# Mutating a nanobody against a predicted bacterial nucleotidyltransferase

The starting design was a nanobody (VHH) modelled against an acidic patch on a predicted nucleotidyltransferase from bacteria. All structures and outcomes here come from computational prediction, and none was measured in an assay.

Target sequence: MFTETEIQALVNKIVQRIQPEKVIVFGSYAKGTATYKSDLDLFVIKDTYLPPSSRALEVRPLLSQLLLKVDVHVYTPEEVEVYIAEQYSFVYSVMKTGKVWYDKSKAAV

Starting nanobody: QLQLVESGGGLVQAGGSMRLSCAASRNIGNNAVGWHRQAPGKQRELVAKIYNGNTFYADSVKGRFTISRDNTKNTVYLQMNSLKVEDTAVYYCAAFDPKTRQSYWGQGTQVTVSS

In silico complex, binder last:
């Protein structure tokens, strides 16, 4: 299982690597139901011109070194804006139930 | 398909002004439209973006550049004031449709700022 310290360390590396707007933990780790078999689910909001299939490539080297599974989902702010109003959407569920671990707009510089 | 054509680039003295235009082949009101730039040997970076009346600017251009949209002409503009040598790059217009997750790019226009 990932500890909170390990999750924060990974989030910090992702932030340094790609300078996202926000990183959200969702799924079992956000709900407090994670087990030793659970994936760590990350939702990353980042301005990007890349197609969806290419967006996570920049962080993959950080993830491939880990013994535990991490799923990374990268969305643009505009995609979030469109889908947050649709209460059956994946994005709505993440924004409703997820926990923010990094927010660029609130970060002390 | 959506076609984007940039114009207005060229040579300008430092401290000067230039206006770039991005003409779209159809209505792009539902798209996020942005200007990106790429200097030699550097990665392409977002400079300014407009979506649903909201604007974003990179810190390096804030207060000097203004993005605007004329929906009657399907055109987006980048007004660049107080130009610096560091603003020298190829400038690309991009449109992004957040529902289809499709991106469209123009061919780019060169902006050269001389000291």
């Amino acid at each position: 299982m990932f500890t909170e310290t390990e999750i924060q360390a990974l989030v910090n590396k992702i932030v340094q690597r790609i300078q996202p707007e926000k990183v959200i933990v969702f799924g079992s780790y956000a709900k407090g139901t994670a087990t030793y078999k659970s994936d760590l689910d990350l939702f990353v909001i980042k301005d990007t011109y890349l197609p969806p299939s290419s967006r996570a490539l920049e962080v993959r080297p950080l993830l491939s070194q880990l013994l535990l599974k991490v799923d990374v989902h990268v969305y643009t702010p505009e995609e979030v804006e469109v889908y947050i109003a649709e209460q059956y959407s994946f994005v709505y569920s993440v924004m409703k139930t997820g926990k923010v671990w990094y927010d660029k707009s609130k970060a002390a510089v | 398909q959506l076609q984007l054509v940039e114009s207005g680039g060229g040579l300008v003295q430092a401290g000067g002004s230039m206006r770039l235009s991005c003409a779209a082949s159809r209505n792009i009101g539902n798209n996020a439209v942005g200007w990106h730039r790429q200097a030699p040997g550097k990665q392409r970076e977002l400079v300014a973006k407009i979506y649903n009346g909201n604007t974003f600017y990179a810190d390096s251009v804030k207060g000097r550049f203004t993005i605007s949209r004329d929906n009657t002409k399907n055109t987006v503009y980048l007004q660049m004031n107080s130009l610096k040598v560091e603003d020298t790059a190829v400038y690309y217009c991009a449109a992004f449709d957040p529902k289809t997750r499709q991106s469209y790019w123009g061919q780019g226009t060169q902006v050269t700022v001389s000291s």

Residues are numbered sequentially along each chain, without an antibody numbering scheme.

The nanobody lay across a target helix bearing E78, E79, E81 and V82. From CDR3, F96, P98 and K99 rested on or beside this helix, and R101 formed a salt bridge with target E79. A32 of CDR1 and Y51 of CDR2 met target E78, while K49 of CDR2 paired with target D47 and E78. Alongside, framework residues H36 and W105 lay against Y49 in a target loop.

Each design was made from, and compared with, the best design so far, called the template.

## 1. N52E

N52 in CDR2 only grazed target E81. Its mutation to glutamate was predicted to be deleterious. The variant had no reliable binding pose, but a carboxylate placed near target E81 would probably be repelled.

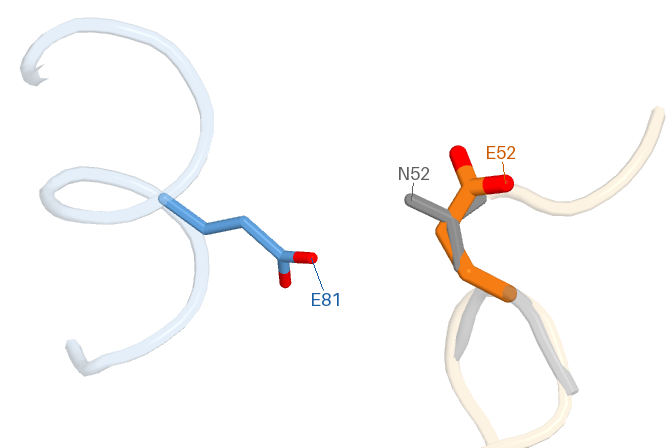
N52E overlaid on the template's pose near target E81, with the old side chain gray, the new one orange and the target blue. Dashes in these pictures mark polar contacts in a single prediction; a bond that most other predictions lack is treated as absent in the text.

## 2. Y51F+P98D

Binder Y51 lay against target E78 and E81, and binder P98 against E78, E79 and V82. The double mutant scored below the template and could not be placed with confidence. An aspartate among glutamates was the likelier liability, although this design did not separate the mutations.

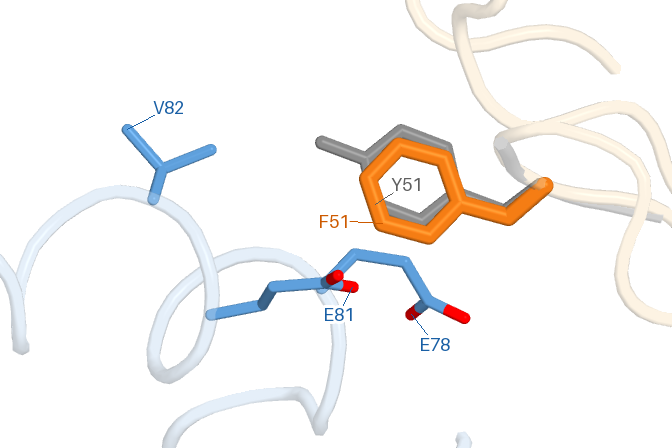
Y51F superimposed on the template's pose, with target E78, E81 and V82.

## 3. F96Y

This mutation added a hydroxyl to the CDR3 ring that touched target T76 and E79. The calculation disfavored it. No dependable pose emerged, so the cause is uncertain; the hydroxyl may have been crowded, or stripped of water without gaining a partner.

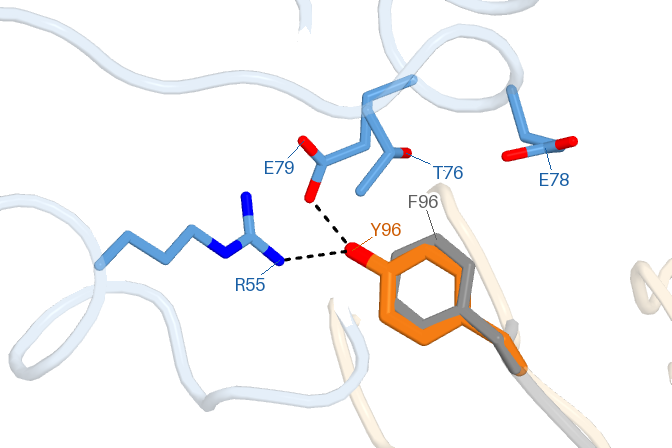
F96Y beside target R55, T76, E78 and E79.

## 4. F96Y+P98A

The same tyrosine, facing target T76 and E79, was combined with alanine in place of the proline that met E78, E79 and V82. Predicted affinity was lower, and the binding mode was unresolved. Losing proline could loosen CDR3, but F96Y was already unfavorable alone, so the alanine's share is unknown.

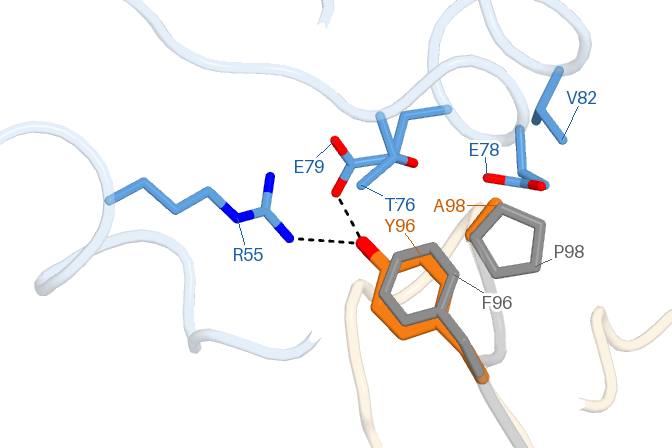
F96Y+P98A with target R55, T76, E78, E79 and V82.

## 5. R101G+S103D

In CDR3, R101 touched target P52 and paired with E79, despite lying near the like charge of target R55. Binder S103 just brushed target Y49. The design was predicted to bind worse, with no trustworthy pose. Removing a cation and adding an anion plausibly made the loop a poorer match for an acidic surface.

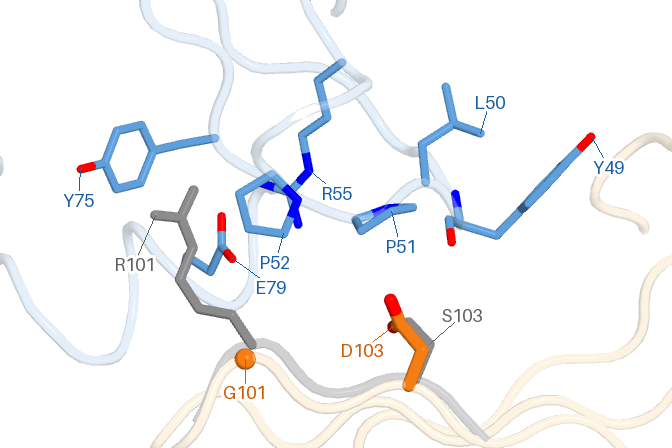
R101G+S103D overlaid on the template's pose, near target Y49, P52, R55 and E79.

## 6. A32Y

Tyrosine replaced the small CDR1 residue whose methyl group sat against target E78. This design scored below the template. Its contacts could not be assigned reliably, but an aromatic ring may have been too large for the space that alanine occupied.

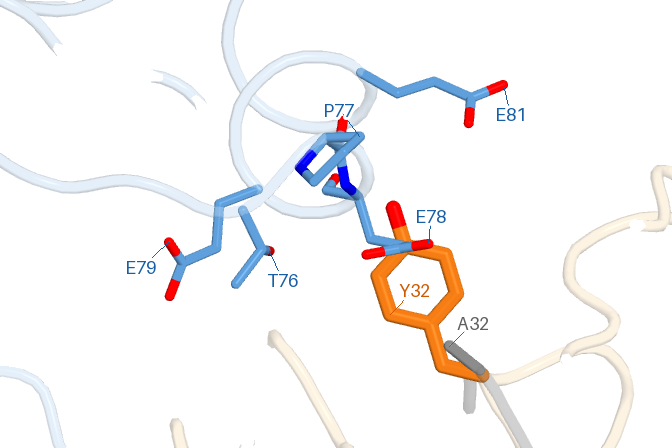
A32Y laid over the template's pose, with target T76, P77, E78, E79 and E81.

## 7. P98A+R101K

These mutations removed the proline ring from target E78, E79 and V82 and shortened the cation that paired with E79. Together they were predicted to be deleterious, leaving the pose uncertain. Conserving charge was therefore insufficient here. Proline's rigidity, arginine's broad hydrogen-bonding group, or both may have mattered.

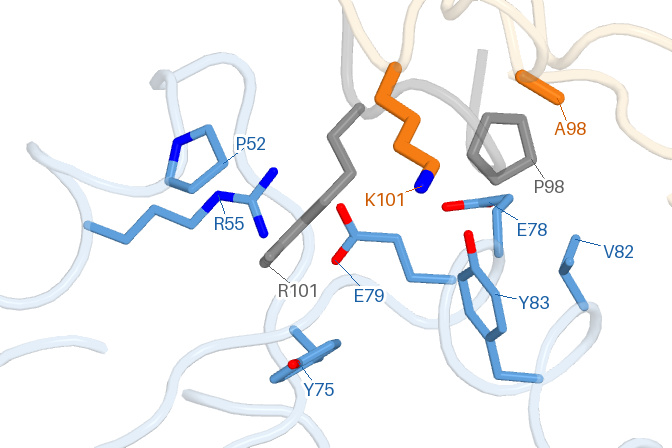
P98A+R101K superimposed on the template's pose, near target P52, E78, E79 and V82.

## 8. R101M

Methionine kept a long side chain where binder R101 had met target P52 and E79, while removing the positive charge near target R55. The mutation was disfavored and gave no convincing pose. By inference, the salt bridge to E79 was worth more than any relief from repulsion by R55.

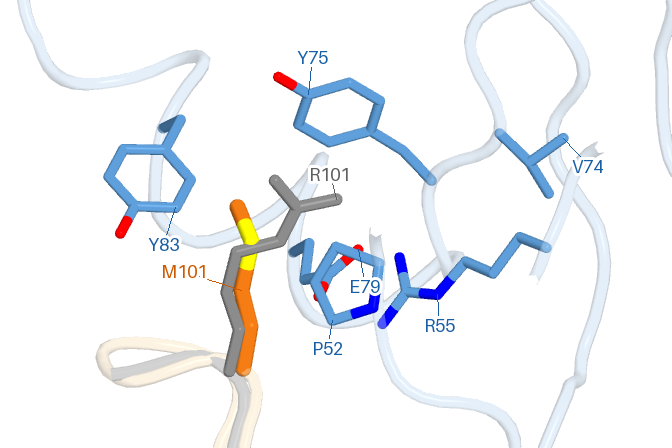
R101M among target P52, R55, V74, Y75, E79 and Y83.

## 9. K99R

K99 in CDR3 leaned on target V82. With arginine in its place, predicted affinity was higher, and this design became the template.

R99 retained the V82 contact and added a backbone hydrogen bond with target Y83 and a salt bridge to target E86. Because the charge was unchanged, the gain probably came from geometry: arginine reaches farther than lysine, and its flat guanidinium group pairs well with a carboxylate.

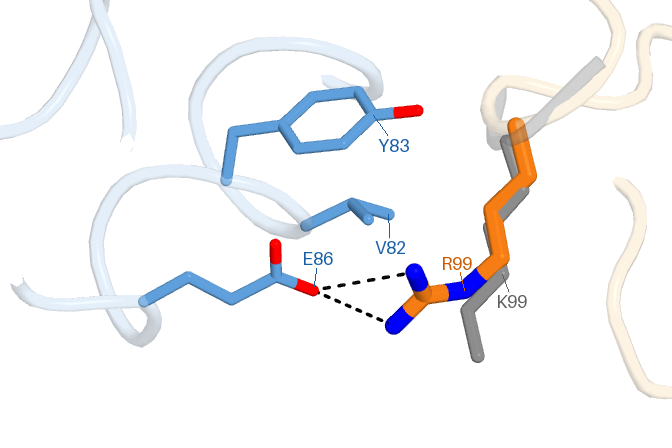
K99R with target V82, Y83 and E86.

## 10. K49N+P98Y

Binder K49 formed salt bridges with target D47 and E78, while binder P98 rested on E78, E79 and V82. Replacing both gave a design that scored far below the new template and lacked a reliable pose. Lost charge pairing and a bulky ring forced against the helix are both plausible causes.

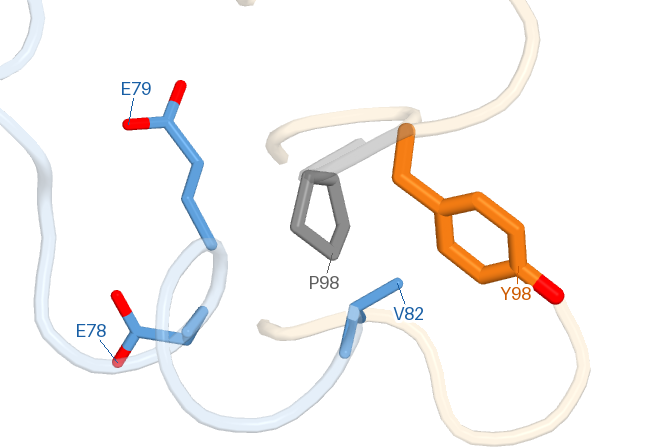
P98Y overlaid on the template's pose, with target E78, E79 and V82.

## 11. A32N

Asparagine introduced a polar amide where binder A32 touched target E78. The variant was predicted to bind much worse, and its placement was uncertain. As tyrosine had also been unfavorable, the position seemed to prefer a very small side chain.

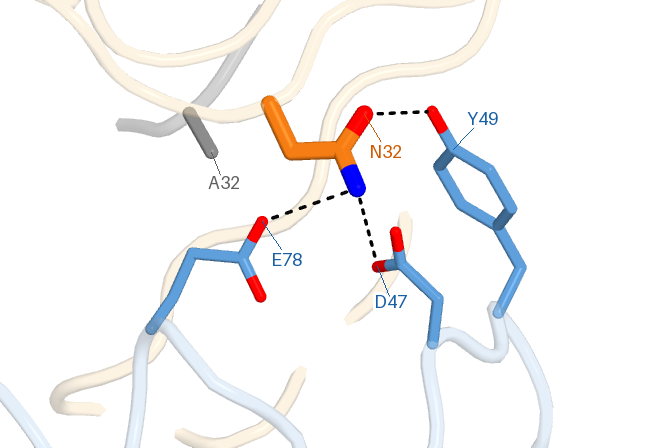
A32N near target D47, Y49 and E78.

## 12. N52Q+R101M

In this template, binder N52 made a hydrogen bond to target E81, and binder R101 still paired with E79. The calculation strongly disfavored the double mutation and found no dependable pose. R101M had been deleterious alone, and the longer glutamine may also have misplaced its amide. Since the template had changed after design 8, the larger penalty cannot be assigned to N52Q.

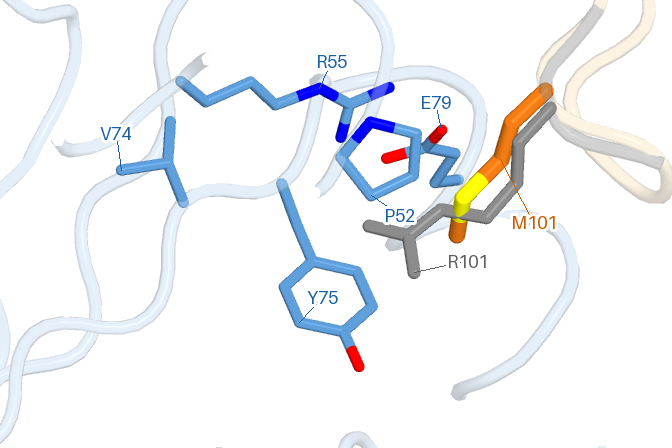
R101M with target P52, R55, V74, Y75 and E79.

## 13. G34D+R99H

Binder G34 made only glancing contact with target Y49, whereas binder R99 engaged V82, Y83 and E86. Predicted affinity was much lower, with no well-defined complex. Histidine is shorter than arginine and mostly uncharged, so it probably could not maintain the E86 salt bridge. Aspartate may also have crowded target Y49.

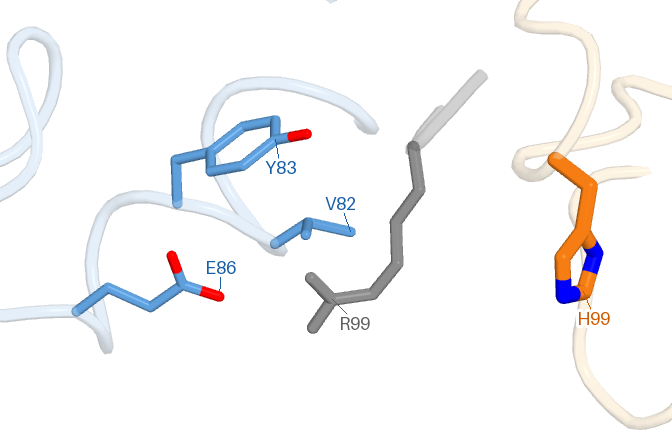
R99H laid over the template's pose, beside target V82, Y83 and E86.

## 14. R99W+R101Y

Aromatic residues replaced the CDR3 arginines that paired with target E86 and E79, respectively. The result scored far below the template and could not be positioned reliably. Large rings offer packing surface, but apparently that did not compensate for the loss of positive charge facing these glutamates.

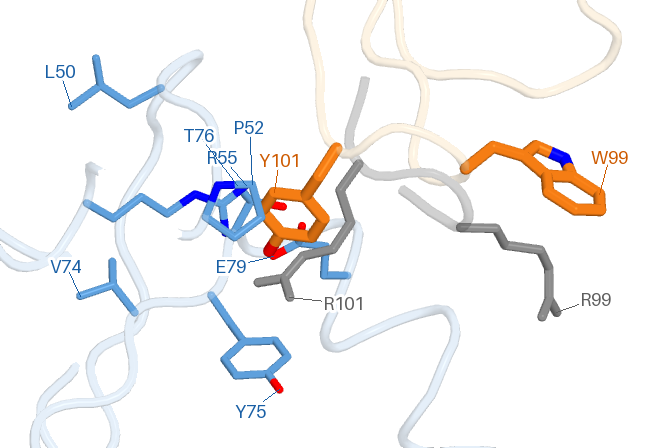
R99W+R101Y superimposed on the template's pose, near target P52, R55, Y75 and E79.

## 15. P98R

This mutation put a cation where proline had contacted target E78, E79 and V82. It was predicted to be deleterious.

The nanobody shifted, and of those partners R98 kept only V82. Binder H36 and A94 left target Y49, and binder Y51 left E78. New contacts formed, from binder R44 to target Y49, Y51 to E81 (a hydrogen bond) and F96 to V82, but apparently did not compensate. Proline's compact shape seemed to matter more here than an opposite charge.

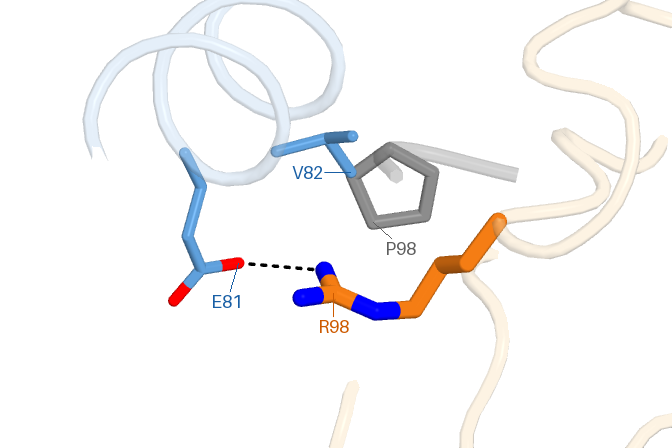
P98R with target E81 and V82, the old binder overlaid on the new pose.

## 16. Y51F+S103A

Each mutation removed a hydroxyl, one from binder Y51 against target E78 and E81, the other from binder S103, which in this template rested on target Y49. The pair was favored by the calculation and joined K99R in the template.

F51 and A103 kept the same partners, so the contacts do not explain the gain. Burying fewer polar groups may have helped, but neither mutation can be credited alone. The result also suggested that P98D had been the main liability in design 2.

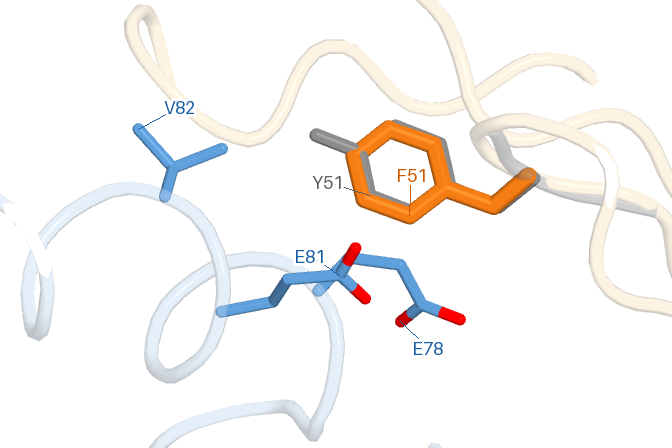
Y51F beside target E78, E81 and V82.

## 17. N54R+F96L

N54 in CDR2 scarcely reached target E81, while binder F96 now contacted target Y49, T76, E78 and E79. The design was predicted to bind better, and both mutations were carried forward.

R54 formed a salt bridge with E81, and L96 kept the ring's partners except E78. Elsewhere, binder G34 gained a backbone hydrogen bond to target Y49, binder L46 met D47, and binder R101 hydrogen-bonded to the backbone of V74. Hydrogen bonds from binder H36 to target Y49 and from binder N52 to E81 were lost. The new charge pair, a closer fit around the smaller leucine, or both could account for the gain.

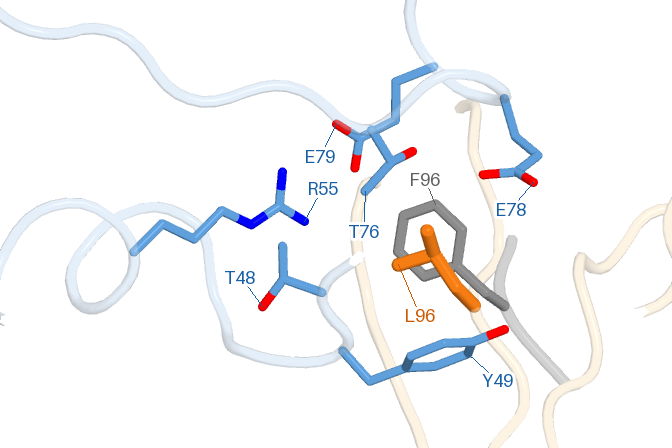
F96L among target T48, Y49, R55, T76, E78 and E79.

## 18. A32N+T100S

Binder A32 still sat against target E78, and T100 in CDR3 had no persistent contact with the target. The double mutant scored below the template.

N32 touched and hydrogen-bonded to target Y49 and E78, while S100 remained uninvolved and binder L46 lost its contact with D47. Given design 11, asparagine was the likelier cause. Added hydrogen bonds need not repay the cost of fitting a larger polar group into an interface.

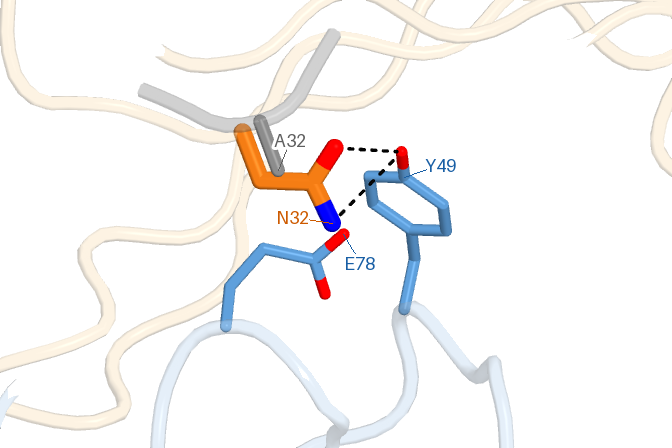
A32N with target Y49 and E78.

## 19. L96N+R101E

Binder L96 lay against target Y49, T76 and E79. Binder R101 touched P52, hydrogen-bonded to Y75 and the V74 backbone, and paired with E79. Mutating both was predicted to be strongly deleterious, and no credible pose remained. Glutamate might have suited nearby target R55, but it was probably repelled by E79, while asparagine removed a nonpolar packing surface.

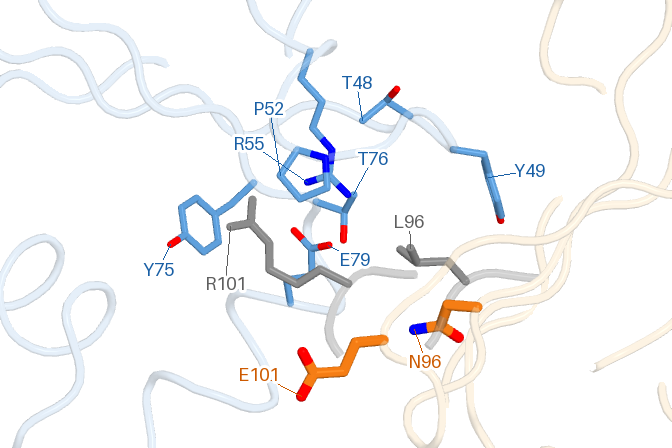
L96N+R101E overlaid on the template's pose, near target Y49, R55, Y75, T76 and E79.

## The final design and what the target favors

Design 17 was the best overall, carrying Y51F+N54R+F96L+K99R+S103A. It scored far above the starting nanobody, although its interface was predicted with only moderate confidence.

Final nanobody: QLQLVESGGGLVQAGGSMRLSCAASRNIGNNAVGWHRQAPGKQRELVAKIFNGRTFYADSVKGRFTISRDNTKNTVYLQMNSLKVEDTAVYYCAALDPRTRQAYWGQGTQVTVSS

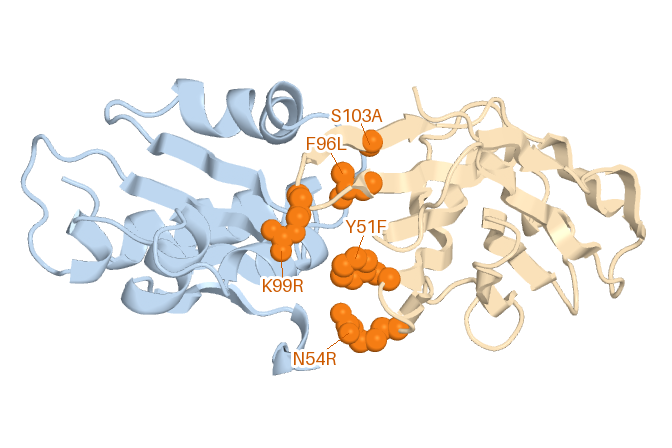
The final complex, with the target pale blue, the binder pale orange and the side chains that differ from the start as orange spheres.

The predictions favor a binder that meets this target's acidic residues with well-placed cations: K49 for target D47 and E78, R101 for E79, R99 for E86 and R54 for E81. Single mutations support the arginines at 99 and 101, whereas the evidence for K49 and R54 comes from paired changes.

Between these charges, the calculation prefers close, nonpolar packing by the binder: alanine at 32, proline at 98, phenylalanine at 51, and leucine or phenylalanine at 96. In the favored model, binder G34, H36, A94, L96, A103 and W105 surround target Y49.

The predictions argue against enlarging binder residue 32, putting polar groups at 96, or replacing P98, even with a cation. They also argue against giving up the salt bridges or adding acidic residues to the binding face, since every design that introduced aspartate or glutamate scored below its template.